User: The target is the retrovirus-related Pol polyprotein from transposon TNT 1-94, from Mesangiospermae.

Target sequence: MEKSHLEMEKFDSRKDFKLWKIKIRDVLIQKGLHKALLGKEKKLKSMEDDEWDEQDEKAVSTIHLCLADEVIFNVKEEKIAASLWTKLKRFYQTKSLNEGRHQSVGYIP

Starting binder: SYEEAMQILEEERRAAIELLRLLDVIDTISDEAKADLKREAKKMLKLVQAAIKELKAGGRPTAAVIRVIESLAKFDPEDAYMILKH

Predicted starting complex, target first:
């Protein structure tokens, strides 16, 4: 019998980043790690710095486990969840505009 | 397409507005963090509204959307809303 746990396909550059982003954000919410994505400057008032650092490390690890090796390689220098999240969006969310979106917005004749 | 671009822009407009509403009532983050998020949400809202205006004036859908999408990498109101709400 399947255990109810958060299994999702790893993101690679051929998949829909927007859909993956929603799923990983939900995974982080369920694990209580999602606030790391905002960055330490926006942490909860009640959270201590070492508690933040632990949450941050777990969030980075969780995101890595949901990325294909090729994607991890492109973002491995990002050690903080917020910067990792920003770089993933910068690399994969915006690039879909230039390469994949022309199908849906190709008006001219 | 125009319809797809407008849908993207309207969704982002709504997300920015909902984030601003949430920021008015939460007390879980510092006043400085709240002010920063409000500033960023207002900047995004202005960017989206300008993109909607340009699109309705006959501008190219890809041009109108790309500026918003690029800004979303740095600050995404839906992300902030979902993160802070939960």
């Amino acid at each position: 019998m399947e255990k109810s746990h958060l299994e999702m396909e790893k993101f690679d550059s051929r998949k829909d980043f927007k859909l993956w982003k929603i799923k990983i954000r939900d995974v982080l919410i369920q694990k209580g790690l999602h606030k790391a994505l905002l960055g330490k400057e926006k942490k909860l008032k009640s959270m201590e710095d070492d508690e933040w650092d632990e949450q941050d490390e777990k969030a980075v690890s969780t995101i890595h486990l949901c990325l294909a090796d090729e994607v991890i390689f492109n973002v491995k220098e990002e050690k903080i969840a917020a910067s990792l999240w920003t770089k993933l969006k910068r690399f994969y969310q915006t690039k879909s505009l230039n390469e994949g979106r022309h199908q849906s917005v190709g008006y001219i004749p | 397409s125009y319809e797809e671009a407008m849908q993207i822009l309207e969704e982002e407009r709504r997300a920015a507005i909902e984030l601003l509403r949430l920021l008015d009532v939460i007390d879980t983050i510092s006043d400085e963090a709240k002010a920063d998020l409000k500033r960023e949400a207002k900047k995004m809202l202005k960017l989206v509204q300008a993109a909607i205006k340009e699109l309705k004036a006959g501008g190219r859908p890809t041009a109108a959307v790309i500026r918003v999408i690029e800004s979303l990498a740095k600050f995404d109101p839906e992300d902030a809303y979902m993160i802070l709400k939960h």

All structures and effects here are computed, and none has been confirmed by experiment.

What does Glu18Gly do in the binder's first helix?

Model: Predicted affinity is essentially unchanged. Neither glutamate nor glycine makes a lasting contact with the target here, so the starting design remains the reference.

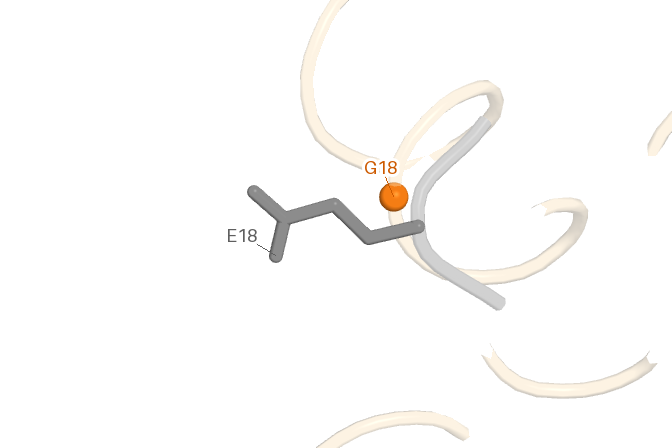
Glu18Gly, with no target residue near enough to draw; close-ups show old side chains in gray, new ones in orange and target residues in blue. In every panel, a dashed line is a polar contact in that particular model; only those that persist from model to model count as bonds in the text.

User: And Glu40Gln, in helix 2?

Model: This mutant is predicted to bind more tightly and becomes the reference. Glu40 had no steady contact, whereas glutamine grazes the target's Lys42, and binder Asp36 now packs against that lysine. These small changes don't clearly explain why removing a negative charge near a lysine helps.

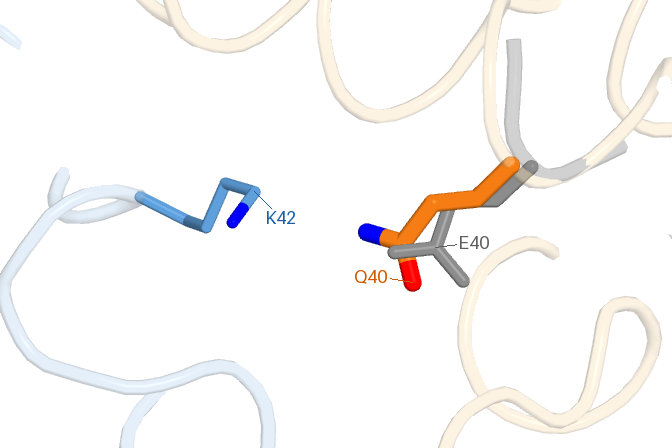
Glu40Gln beside the target's Lys42.

User: What about Asp79Val, in helix 4?

Model: It is expected to be a much weaker binder. Asp79 forms salt bridges with the target's Lys21, Arg25 and Lys89, and both hydrogen-bonds to and packs against its Trp85. With valine, no reliable binding pose emerges, probably because a hydrocarbon side chain cannot satisfy this positive cluster.

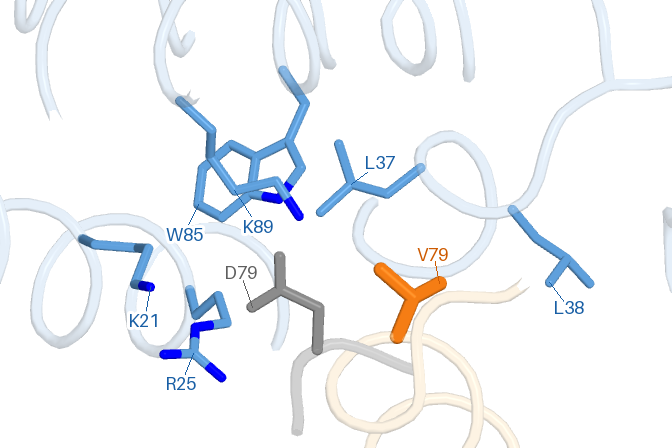
Asp79Val with target residues Lys21, Arg25, Leu37, Leu38, Trp85 and Lys89.

User: And Asp79Glu at the same position?

Model: Predicted affinity stays about level, so the reference keeps aspartate. Glutamate retains the Trp85 contacts and the Lys89 salt bridge but loses the bridges to Lys21 and Arg25. Added packing on Lys89, and between binder Ile29 and target Leu44, may compensate.

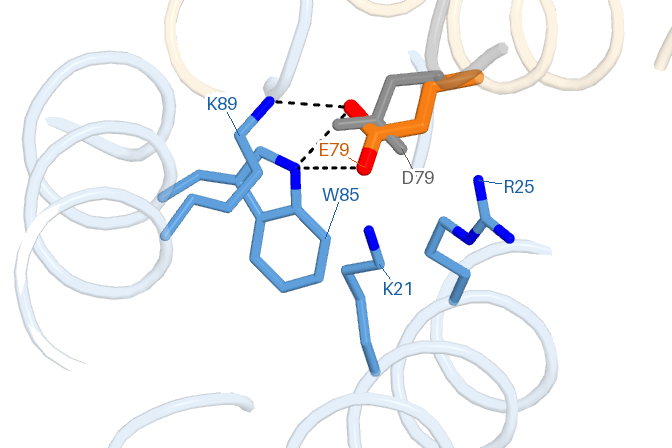
Asp79Glu with the target's Lys21, Arg25, Trp85 and Lys89.

User: How does Leu37Glu fare together with Ile83Asn?

Model: The pair is predicted to diminish binding sharply. Binder Leu37, in helix 2, rested against the target's Lys42. Ile83, in helix 4, packed against the target's His34, Lys35, Leu37 and Leu38, with a backbone hydrogen bond to Lys35. The mutant has no dependable pose. Losing nonpolar packing is a likely cause, though either substitution could be responsible.

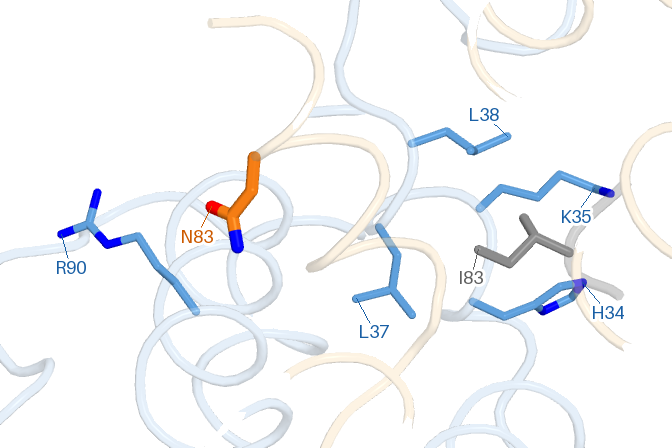
Ile83Asn, overlaid on the reference pose, with the target's His34, Lys35, Leu37, Leu38 and Arg90.

User: What happens with Leu72Glu, in helix 3?

Model: It is expected to leave affinity much as it is, and the reference stands. Like leucine, glutamate only brushes the target's Lys89 and Gln93, and its charge finds no salt bridge.

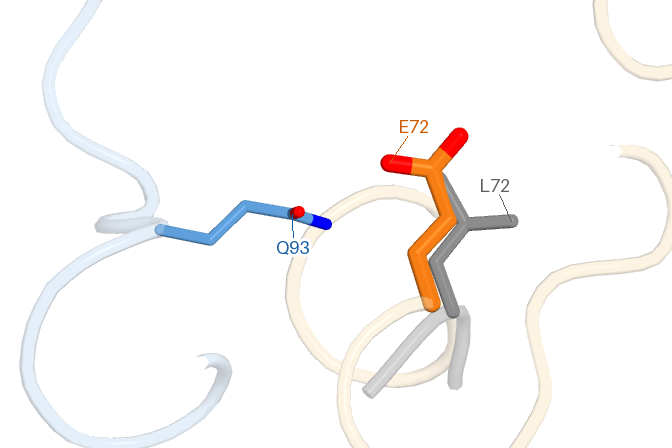
Leu72Glu near the target's Gln93.

User: And Leu72Phe?

Model: Predicted affinity increases, making this the new reference. The pose shifts, and phenylalanine packs against the target's Gln93, which leucine hardly reached. The broad, nonpolar ring may offer a better surface for that side chain.

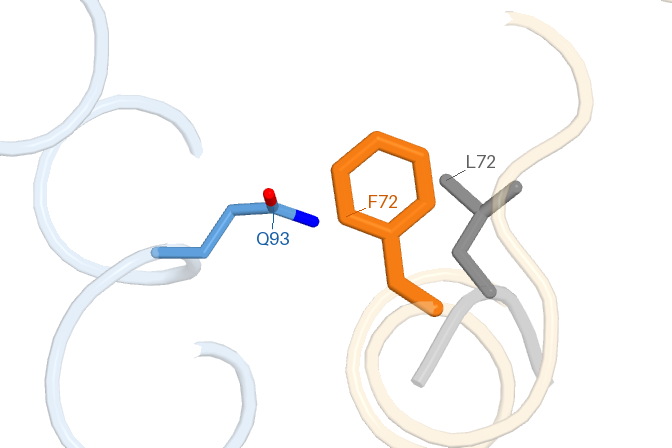
Leu72Phe near the target's Gln93.

User: What about Ala80Thr with Leu84Met, both in helix 4?

Model: Together they are expected to enhance affinity greatly, and both are carried into the reference. Thr80 skims the target's Leu38, as alanine did. Met84 trades leucine's packing on Leu38 for light contact with it and Lys35. Elsewhere, binder Ile29 gains packing on target Leu44, and binder Glu70 on target Thr94. The benefit may therefore be indirect, and neither substitution can be credited alone.

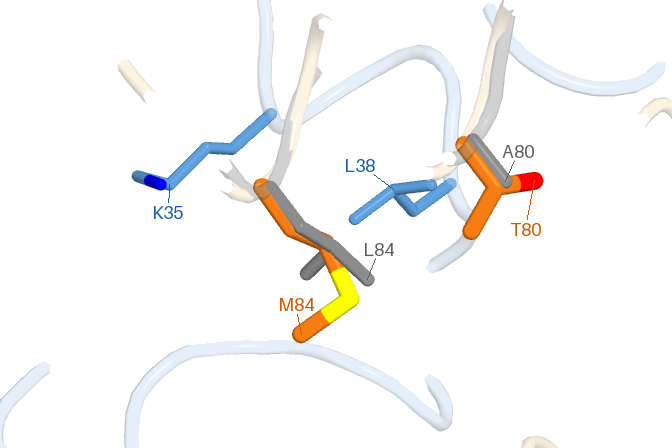
Ala80Thr and Leu84Met with the target's Lys35 and Leu38.

User: And Glu11Thr combined with Ile83Leu?

Model: This mutant is predicted to bind far more weakly. Position 11, in helix 1, loses a faint contact with the target's Lys18. Leu83 keeps most of isoleucine's packing but loses both the packing and the backbone hydrogen bond with target Lys35. The pose moves, and the binder's loop lets go: Asp27 and Thr28 lose their backbone hydrogen bonds with target Lys45, and Ile29 leaves target Leu44. Isoleucine's shape may matter, but Glu11Thr could also contribute.

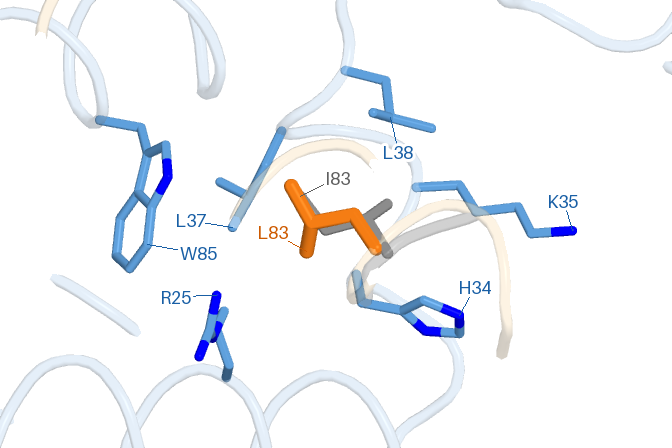
Ile83Leu with the target's Arg25, His34, Lys35, Leu37, Leu38 and Trp85.

User: What do Ile29Gln and Lys74Glu do together?

Model: Predicted affinity holds roughly steady, and neither is kept. Gln29 gives up packing on the target's Leu44 but hydrogen-bonds to the backbone of its Lys42, while binder Thr28 takes over against Leu44. In helix 3, Glu74 swaps a slight contact with target Thr86 for a salt bridge with Arg90. Gains and losses may cancel.

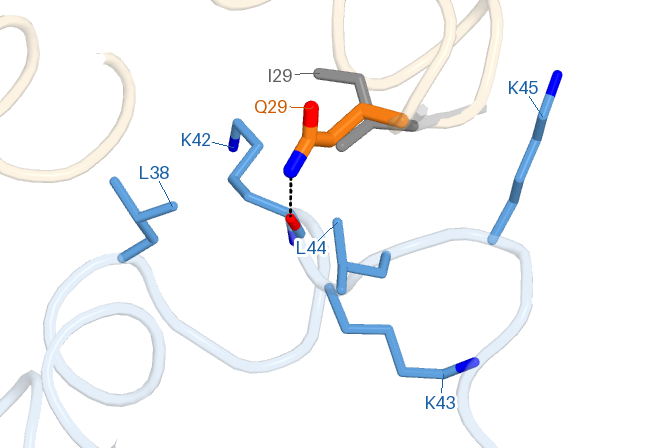
Ile29Gln with the target's Leu38, Lys42, Lys43, Leu44 and Lys45.

User: And Ser30Ala, in the same binder loop?

Model: It is expected to reduce affinity substantially. Serine only grazed the target's Lys45, and alanine has no steady contact. Yet the pose shifts, and binder residues 27 to 29 lose their hold on Leu44 and Lys45. A new salt bridge from binder Asp76 to target Lys89, and Asp79 packing on target Lys21, do not make up for it. The serine hydroxyl may help shape the loop.

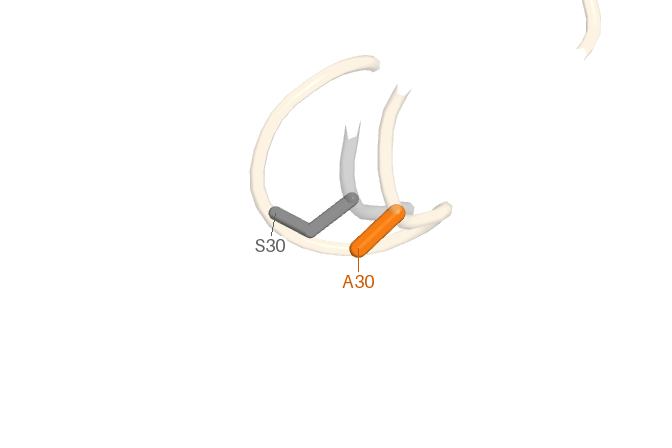
Ser30Ala, with the earlier binder overlaid on the new pose and no target residue near enough to draw.

User: Back at position 79, what does Asp79Ser do?

Model: Predicted affinity decreases steeply. In the current reference, aspartate bridges the target's Arg25 and Lys89 and contacts Trp85, whereas the serine mutant has no trustworthy pose. Taken with valine and glutamate, this suggests the site needs negative charge, and polarity alone is not enough.

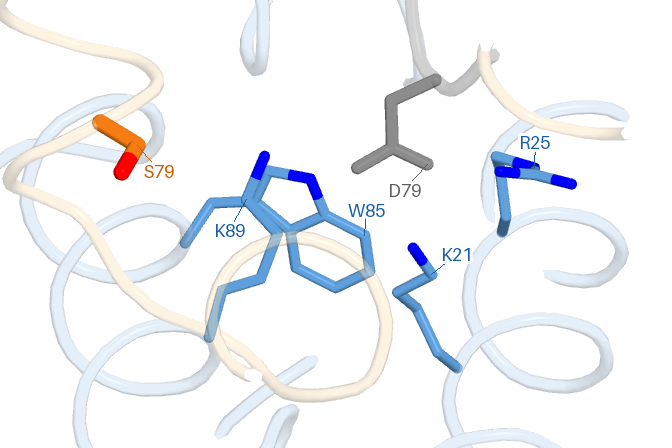
Asp79Ser, overlaid on the reference pose, with the target's Lys21, Arg25, Trp85 and Lys89.

User: What about Glu4Asp paired with Asp79Glu?

Model: The double mutant is expected to be a far weaker binder. Position 4, in helix 1, loses light contacts with the target's Ser96 and Leu97. Glu79 keeps Trp85 and Lys89 but bridges to Lys21 instead of Arg25. The pose shifts and, although binder Met84 gains packing on target Lys42, the loop again releases Leu44 and Lys45. Asp79Glu alone was neutral in an earlier reference, so the cause could be Glu4Asp, the changed background or the combination.

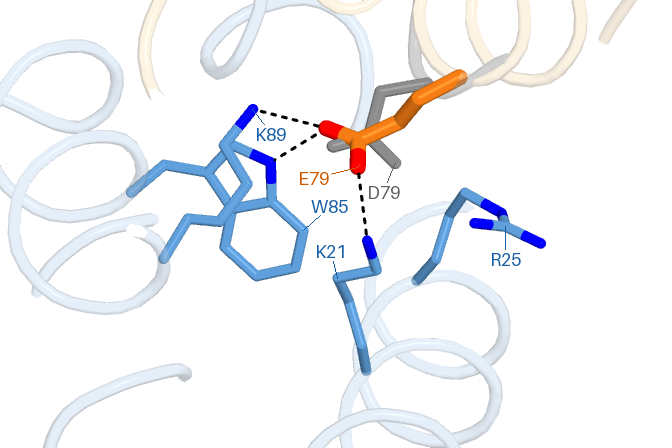
Asp79Glu with the target's Lys21, Arg25, Trp85 and Lys89.

User: And Ala33Trp, in helix 2?

Model: It is predicted to diminish binding markedly. Alanine sat against the target's Lys42, while tryptophan lies on Lys43 instead. Binder Ile8 gains packing on target Leu97, but binder Ile29 loses target Leu44. The ring is probably too bulky for alanine's place.

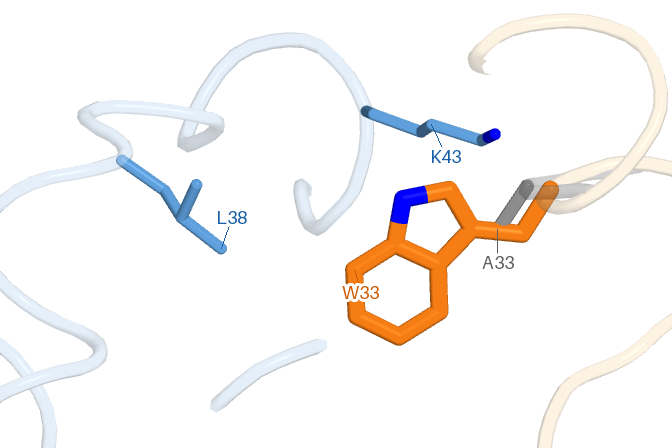
Ala33Trp, with the earlier binder overlaid on the new pose, beside the target's Leu38 and Lys43.

User: How about Thr28Lys, in the loop?

Model: This mutant is predicted to bind much more weakly. Thr28 made a backbone-to-backbone hydrogen bond with the target's Lys45, and with lysine no convincing pose is found. Lysine has the same backbone groups, so the cause may be an altered loop shape or repulsion from the target's lysine-rich loop.

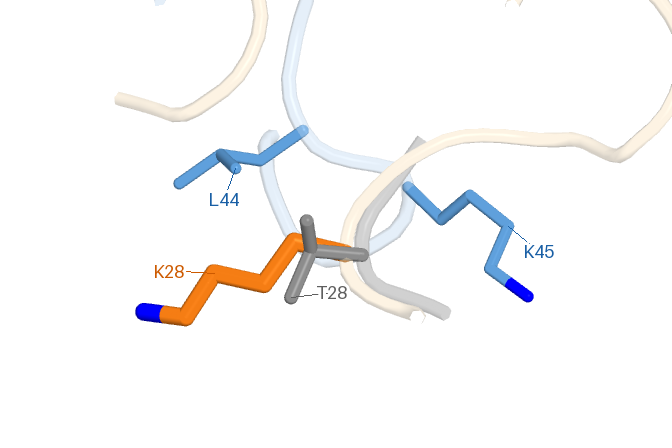
Thr28Lys, overlaid on the reference pose, with the target's Leu44 and Lys45.

User: And Glu70Leu, in helix 3?

Model: Predicted affinity decreases. Both side chains pack against the target's Thr94, so the contacts don't explain the loss. Glutamate may simply suit this polar, positively charged surface better.

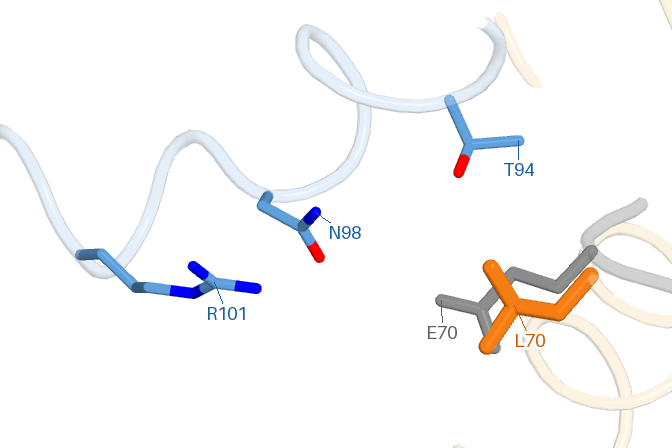
Glu70Leu with the target's Thr94, Asn98 and Arg101.

User: What does Phe72His do?

Model: It is expected to reduce affinity considerably. In the current reference, phenylalanine only lightly touches the target's Lys89 and Gln93. His72 makes a backbone hydrogen bond with Lys89, but binder Glu70 comes off target Thr94. Helix 3 may sit differently, though polarity alone is an unlikely explanation, since glutamate earlier matched leucine here.

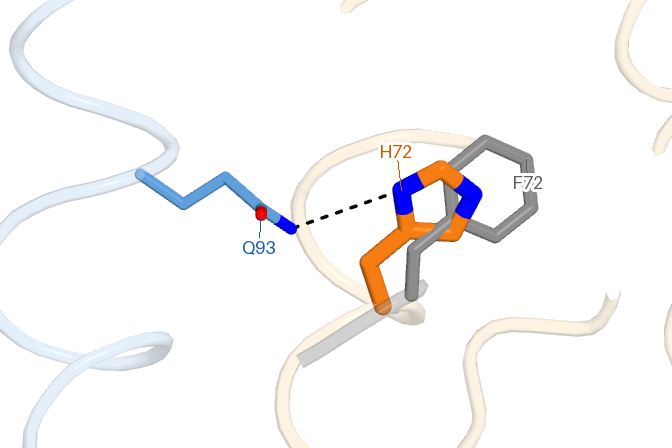
Phe72His near the target's Gln93.

User: Which design is best overall, and what does this target want from a binder?

Model: The best carries Glu40Gln, Leu72Phe, Ala80Thr and Leu84Met. It is predicted to bind far more tightly than the starting design, with a confidently modelled interface.

Final binder: SYEEAMQILEEERRAAIELLRLLDVIDTISDEAKADLKRQAKKMLKLVQAAIKELKAGGRPTAAVIRVIESFAKFDPEDTYMIMKH

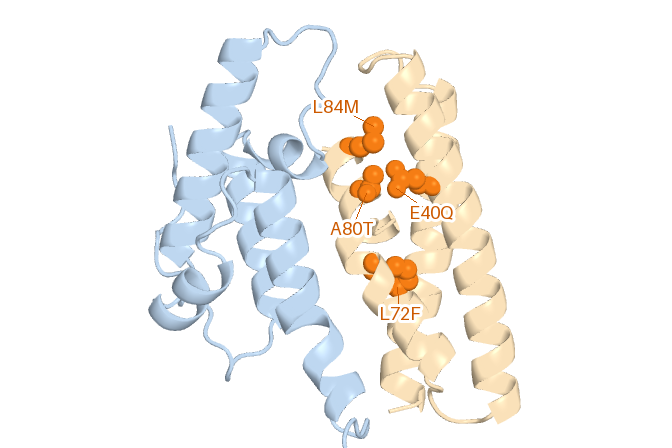
The final complex, with the target in pale blue, the binder in pale orange and side chains that differ from the start as orange spheres.

The predictions favor acidic side chains facing the target's Lys21, Arg25 and Lys89. Binder Asp79 is central and also engages Trp85, with support from binder Asp76 and Glu78. Nearby, they favor keeping the nonpolar Ile83 against the target's Arg25, His34, Lys35, Leu37 and Leu38, along with the Thr80 and Met84 pair.

At the target's Lys42 to Lys45 loop, they favor preserving the backbone hydrogen bonds of binder Asp27 and Thr28, with serine at 30. Around target Lys42, the preferred binder residues are a small Ala33, an acidic Asp36, a nonpolar Leu37 and a neutral Gln40. Along helix 3, Ile69 and Ala73 supply packing on the target's Lys89 to Leu97 stretch, with glutamate favored at 70 and phenylalanine at 72.

The predictions argue against an uncharged residue at binder position 79, bulk at 33, lysine at 28, alanine at 30, leucine at 70 and histidine at 72. They also call for caution at 83, although it was only changed alongside other substitutions. Even conservative changes deserve care if they loosen the hold on the target's Leu44 and Lys45.